Client: A leucine on one of the target's helices meets three side chains of my starting nanobody. The target is a heme-binding protein from Novosphingobium sp. AAP83.

Target sequence: MGSQTMGDAVIALAVARKQTVTVAIVDAGGNLLYFRRMDGTGTGTIPAAIGKAKSALALEAPTQTFSDMASRNLGLALGFLSSDFTILGGGQPIRINGMVVGGIAVSGGAGGEDDLYNNAGLAAIGATLAD

Starting nanobody: QVQLVESGGGLVQAGGSLRLSCAASRRTFGFFNTAWFRQAPGKEREFVAKILAVDDSTTYGDSVKGRFTISRDKGKNTVYLQMDSLKPEDTAVYYCAAISIAKDSTSAEDYHYWGQGTQVTVSS

Structure prediction before any mutation:
């Protein structure tokens, strides 16, 4: 799957931008394949990144879409959270040949830039952000 | 990950009714939009009905509007298609299909998860 290639690309971009982030990558079963929290990134990013990656995998969509939907519907927001799905943006499904094979997420990015970092990871294996 | 199993098909006389079920095997079924499609021999899959997970809003194909009702039971992770006033033209294999809650479509090509299909035969 190339999880180290993806995660290393995220970290390289963060270093180049002089930012600190947490990145998590899970496989098709939701099992952690790659995790890195850069020094200085708050510990709250640990569960956030892992939860975003798992949610994007399970629901096969960017978690920003869940965030947008939840902002318009409190009952749906409570439904996501009660089902252990995040309502935070910054998670992306990993698609290869049209199939979701995992999830990638970044947390701690400035100004909602988590998907910028996700794109760096996905591009490293020839994948793209989901709509 | 999302697995769909249809049931409830069979033989029925014209004017009769059937209820199809589409059961999901995943806890997350409530976060996928579900549609029914049908395919008669030698024809392309035709959109029948869809239901959106966000608000249970429904859309029907023109040929079934007023006769078919799609609904879902969140507690059982099951979507139903109630088919009333059946006609011989409704004879087909009926498929349930699922797409992420983030998407909305009536085109079969946009759906990535499909059941095995259940045969409905309407005799005159």
């Amino acid at each position: 799957m190339g999880s180290q290639t993806m995660g290393d690309a995220v970290i390289a971009l963060a270093v180049a931008r002089k930012q600190t982030v947490t990145v998590a990558i899970v496989d098709a079963g939701g099992n952690l394949l790659y995790f890195r929290r850069m020094d200085g990134t708050g510990t709250g990013t640990i569960p956030a990144a892992i939860g975003k990656a798992k949610s994007a995998l399970a629901l096969e969509a960017p978690t920003q879409t869940f965030s947008d939907m939840a902002s318009r519907n409190l009952g749906l927001a409570l439904g996501f959270l009660s089902s252990d799905f995040t309502i935070l943006g910054g998670g992306q499904p990993i698609r290869i040949n049209g199939m979701v094979v995992g999830g990638i997420a970044v947390s701690g990015g400035a100004g909602g830039e988590d998907d910028l970092y996700n794109n760096a990871g996905l591009a490293a294996i020839g994948a793209t952000l989901a709509d | 990950q999302v697995q769909l199993v249809e049931s409830g098909g069979g033989l029925v006389q014209a004017g009769g009714s059937l209820r199809l079920s589409c059961a999901a095997s995943r806890r997350t079924f409530g976060f996928f939009n579900t549609a029914w499609f049908r395919q008669a021999p030698g024809k392309e899959r035709e959109f029948v009905a869809k239901i959106l997970a966000v608000d249970d809003s429904t859309t029907y194909g023109d040929s079934v509007k007023g006769r078919f009702t799609i609904s879902r039971d969140k507690g059982k992770n099951t979507v139903y298609l109630q088919m009333d006033s059946l006609k011989p033209e409704d004879t087909a294999v009926y498929y349930c299909a699922a797409i992420s809650i983030a998407k909305d479509s009536t085109s079969a090509e946009d759906y990535h998860y499909w059941g095995q299909g259940t045969q409905v035969t309407v005799s005159s």

Consultant: That leucine is L59, counting sequentially along each chain rather than by antibody numbering. Every structure and outcome here is computed, not measured. Each step is compared with the template, the best design so far.

Client: Binder I101, in CDR3, rests against target M69. What happens to affinity with I101V?

Consultant: Predicted affinity falls, and no reliable pose emerges. Valine is one carbon shorter and may fill this hydrophobic spot less well.

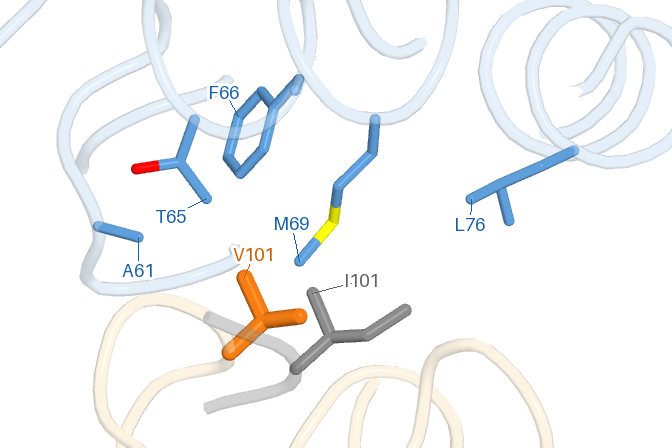
I101V near target F66 and M69, with the old side chain gray, the new one orange and target residues blue. Each close-up shows one of several predicted models, with close polar atoms joined by dashes; the description keeps to bonds found in a majority of the models.

Client: Binder Y113, in CDR3, touches and hydrogen-bonds to target E60. Does Y113W make it stick better?

Consultant: No, predicted binding worsens, and the placement is uncertain. The larger ring may fit poorly beside the glutamate.

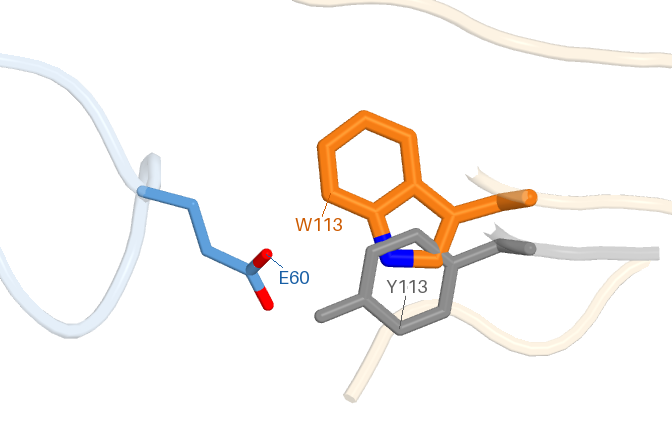
Y113W beside target E60.

Client: Binder T28, in CDR1, contacts target L59 and F85. Is T28M neutral?

Consultant: No, it is predicted to be detrimental. With no dependable pose, I can only suggest that methionine is too long here.

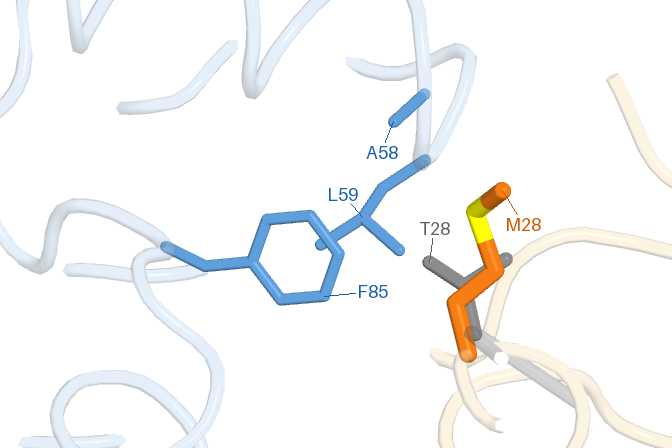
T28M near target L59 and F85.

Client: Back at binder Y113, the partner of target E60, what does Y113H do?

Consultant: Predicted affinity rises, so this becomes the template. Histidine keeps both the hydrogen bond and the packing with E60, perhaps fitting more easily with its smaller ring. Elsewhere, binder I101 gains target L76, while binder V54 loses M69.

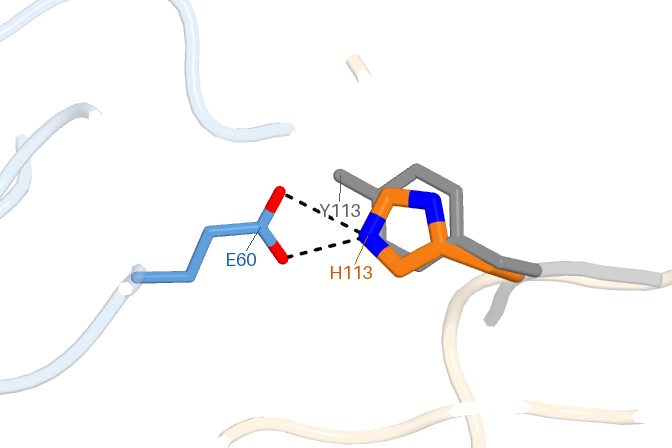
Y113H beside target E60.

Client: Binder F31, in CDR1, covers target L59, G79, F80, S83 and F85. In CDR3, S100 hydrogen-bonds to L59's backbone, and I101 touches M69 and L76. Do F31L, S100N and I101V together help?

Consultant: No, predicted binding is much worse, with no trustworthy pose. Losing F31's broad ring could matter, but the mutations cannot be separated.

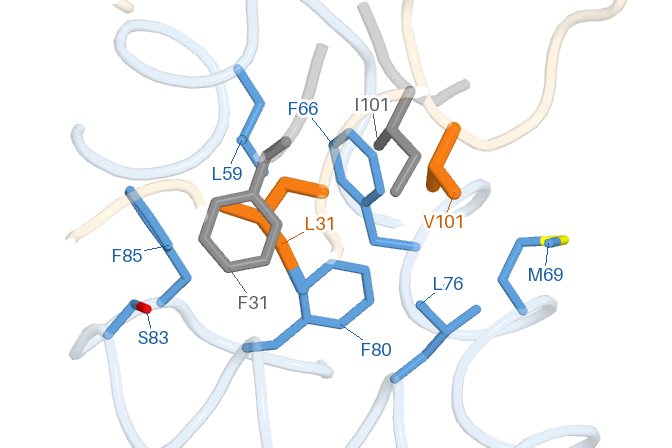
F31L and I101V near target L59, M69, F80 and F85.

Client: Binder F32, in CDR1, lies against target L59 and E60. Is F32Q neutral when combined with the same S100N and I101V?

Consultant: No, the set is predicted to be very detrimental, and the pose is unresolved. Polar glutamine may cover L59 poorly, though both companions are also suspects.

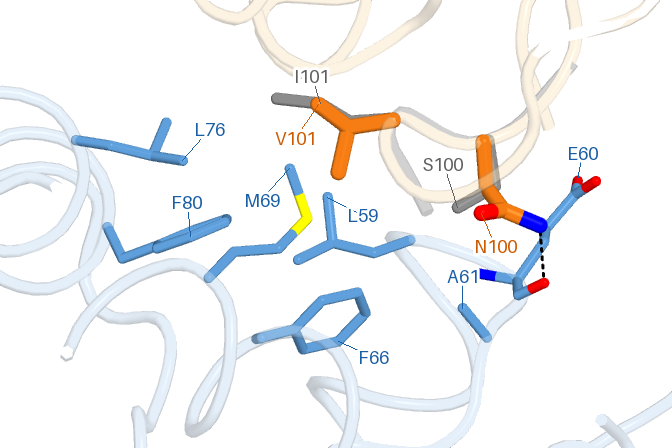
S100N and I101V near target L59, E60 and M69.

Client: Binder V54, in CDR2, only grazes target N73 and L76. What happens with V54F?

Consultant: Predicted affinity rises, and the template takes it. The ring probably fills space that valine leaves empty: F54 contacts target M69, R72, N73 and L76, and its backbone hydrogen-bonds to N73. Binder F31 gains L76 as I101 loses it, T28 picks up L59, and S100's hydrogen bond moves to E60's backbone.

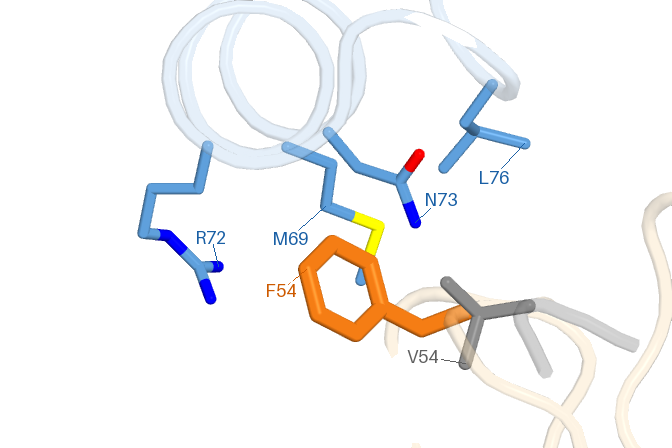
V54F with target M69, R72, N73 and L76.

Client: Binder F32 still meets target L59 and E60. Does F32A improve binding?

Consultant: No, predicted binding worsens. Alanine makes no lasting target contact, suggesting that the ring provides useful packing.

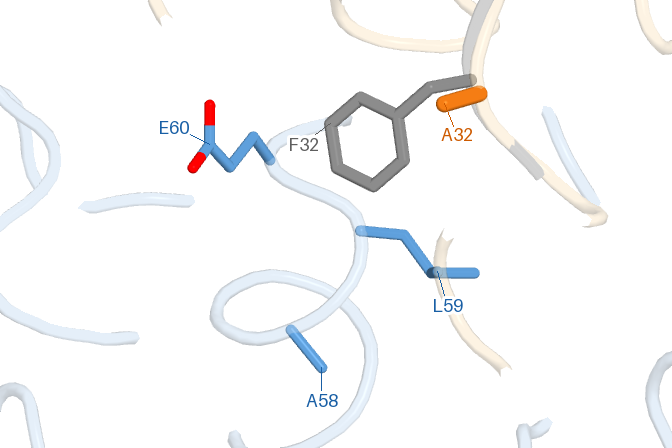
F32A near target L59 and E60.

Client: Binder S100 touches target E60 and hydrogen-bonds to its backbone. Is S100D neutral?

Consultant: No, on this template it is predicted to be strongly detrimental. Aspartate lacks serine's hydroxyl and adds a negative charge near E60, but without a credible pose the cause stays open.

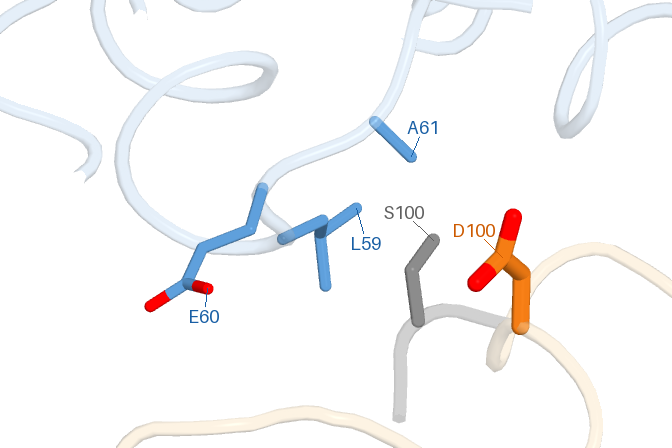
S100D near target L59, E60 and A61.

Client: Binder H112, in CDR3, hydrogen-bonds to target R95. What does H112R do?

Consultant: Predicted affinity holds about steady, so the template stays. Arginine hydrogen-bonds to target G98's backbone but brings positive charge close to R95, and these effects may cancel.

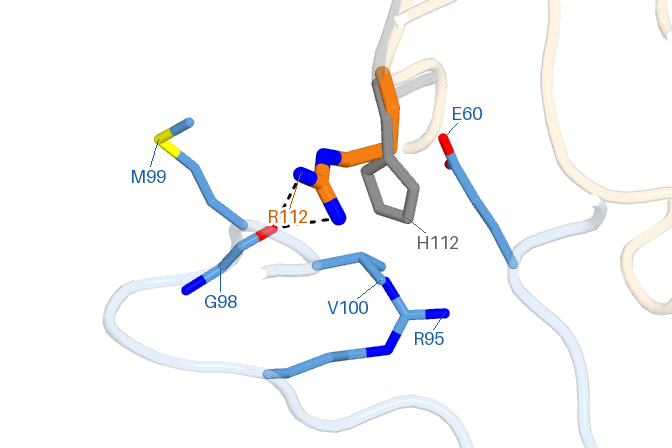
H112R near target R95 and G98.

Client: Binder F32 meets target L59 and E60, F54 spans M69, R72, N73 and L76, and H112 bonds to R95. Do F32W, F54A and H112E together help?

Consultant: No, predicted binding is worse. W32 keeps both partners, but A54 only brushes N73 and L76. E112 forms a salt bridge with R95 while approaching the like-charged E60. Binder S100 loses its packing on E60, and binder K103 its salt bridge to target D131. Removing the F54 ring is a plausible cause, though it is not isolated.

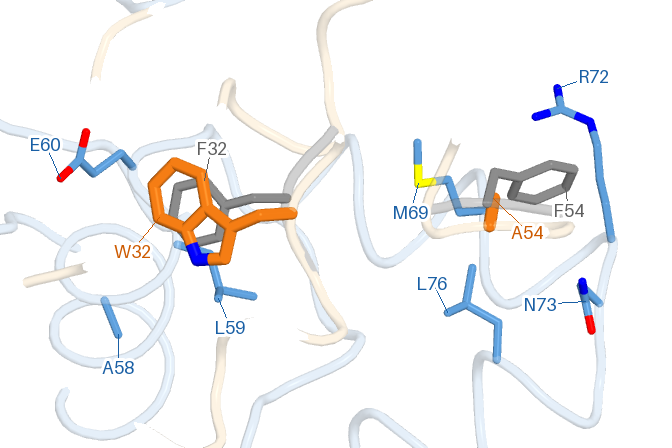
F54A and F32W with target L59, E60, N73 and L76.

Client: Binder F32 touches target L59 and E60, S100 bonds to E60's backbone, and H112 to R95. Is combining F32V, S100N and H112R neutral?

Consultant: No, it is predicted to be very detrimental, with no convincing pose. H112R alone changes little, so suspicion falls on the other two. Every set containing S100N fares badly, but it never appears alone.

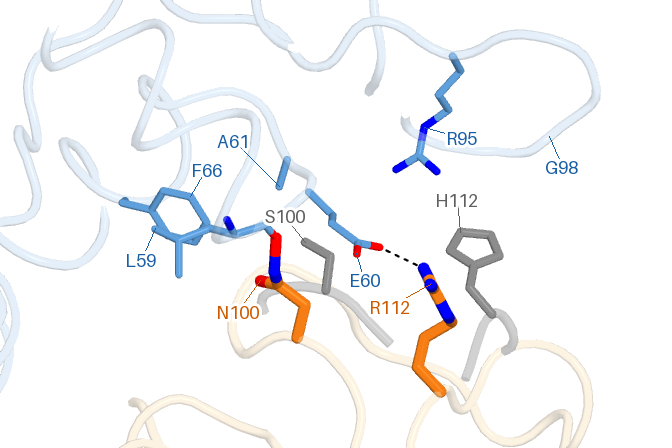
S100N and H112R near target E60 and R95.

Client: Binder G30, in CDR1, has no stable target contact, while S100 and H112 still bond to target E60 and R95. What happens with G30P, S100D and H112R?

Consultant: Predicted affinity rises, and all three enter the template. D100 lies against target E60 and A61, neither P30 nor R112 keeps a steady contact, and the K103 salt bridge to target D131 goes. These contacts do not explain the gain. Proline might stiffen CDR1, but it is never tested alone. Since S100D by itself does badly, its effect appears to depend on the accompanying mutations.

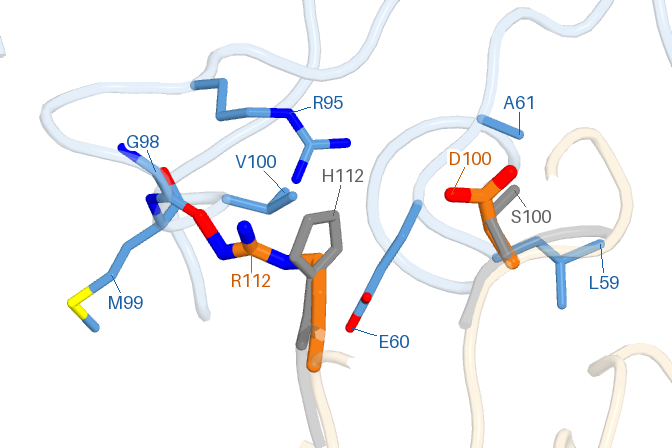
S100D and H112R near target E60, A61 and R95.

Client: Binder I101 now contacts target F66 and M69. Does I101L make it stick better?

Consultant: No, predicted binding worsens. Leucine keeps M69 and reaches T65 and F80, but loses F66. The two side chains are equal in size, so shape probably matters.

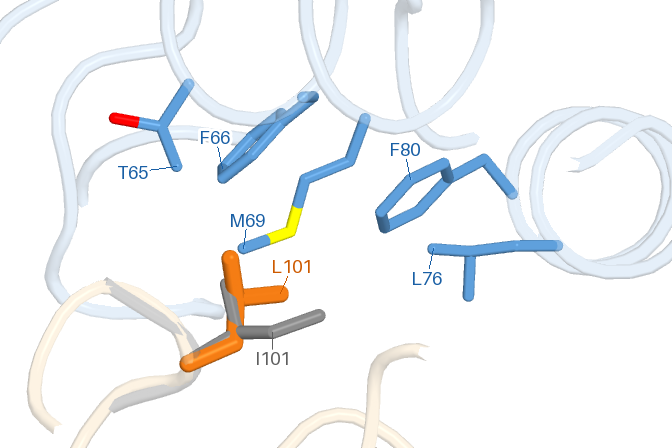
I101L among target T65, F66, M69 and F80.

Client: Binder D100 rests on target E60 and A61. Is D100Q neutral?

Consultant: Yes, it is predicted to be about neutral, and the template keeps D100. Glutamine touches the same residues, while binder T28 gains target A58. A negative charge seems unnecessary here.

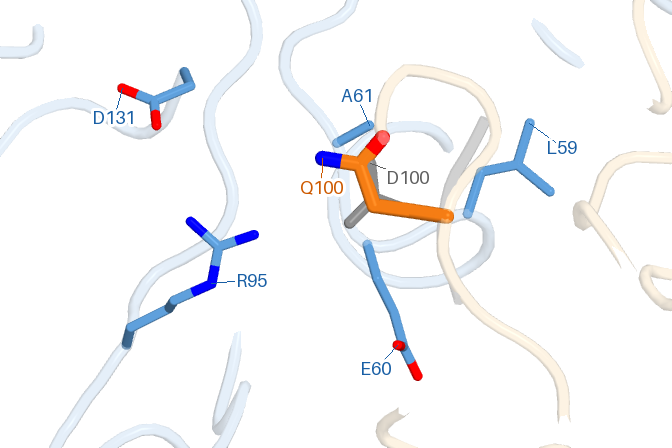
D100Q beside target E60 and A61.

Client: Binder F54 covers target M69, R72, N73 and L76. What does F54N do?

Consultant: Predicted affinity falls steeply, and the binder cannot be placed reliably. A small polar amide probably cannot replace the ring against M69 and L76.

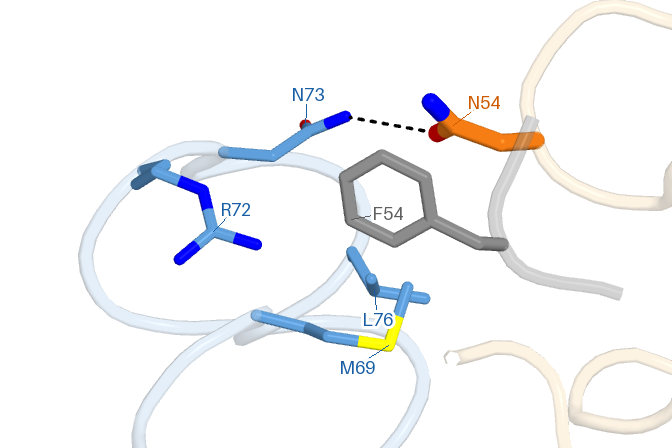
F54N near target M69, R72, N73 and L76.

Client: With binder I101 against target F66 and M69, does I101T improve binding?

Consultant: No, predicted binding is much worse. Threonine retains only M69, and binder F54 loses target L76. It branches like isoleucine but is shorter and polar, which likely suits this hydrophobic patch poorly.

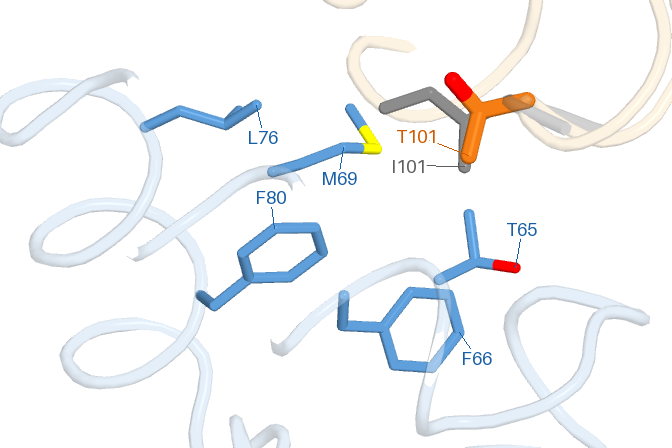
I101T near target F66, M69 and L76.

Client: Which design comes out best overall?

Consultant: The one carrying G30P, V54F, S100D, H112R and Y113H. It is predicted to bind far better than the start, although its modelled interface is only moderately certain.

Final sequence: QVQLVESGGGLVQAGGSLRLSCAASRRTFPFFNTAWFRQAPGKEREFVAKILAFDDSTTYGDSVKGRFTISRDKGKNTVYLQMDSLKPEDTAVYYCAAIDIAKDSTSAEDYRHWGQGTQVTVSS

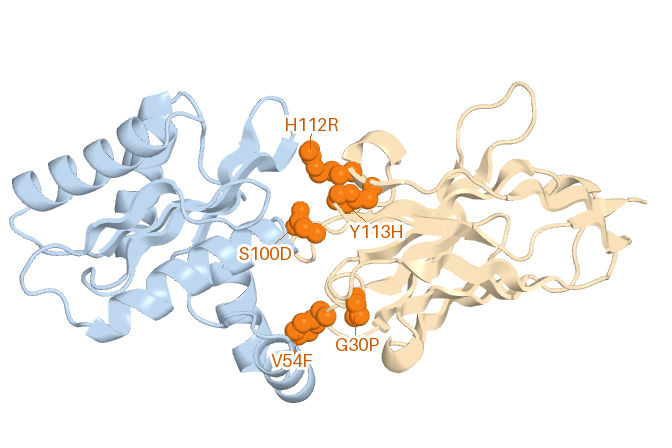
The final complex, with the target pale blue, the binder pale orange and side chains that differ from the start as orange spheres.

Client: So what does this target want from a binder?

Consultant: The predictions favor well-fitted hydrophobic cover of its helices. Binder F31 spans target L59, L76, G79, F80, S83 and F85, flanked by compact T28 and aromatic F32 on L59. Position 54 does best with a phenylalanine ring across target M69, R72, N73 and L76, and position 101 with isoleucine against F66 and M69. At target E60, histidine is the preferred hydrogen-bonding partner at binder 113. Aspartate and glutamine serve about equally at 100 when P30 and R112 are present.

The predictions disfavor methionine at 28, alanine at 32, small or polar residues at 54, valine, leucine or threonine at 101, and tryptophan at 113. They also argue against taking S100D without the mutations that accompany it.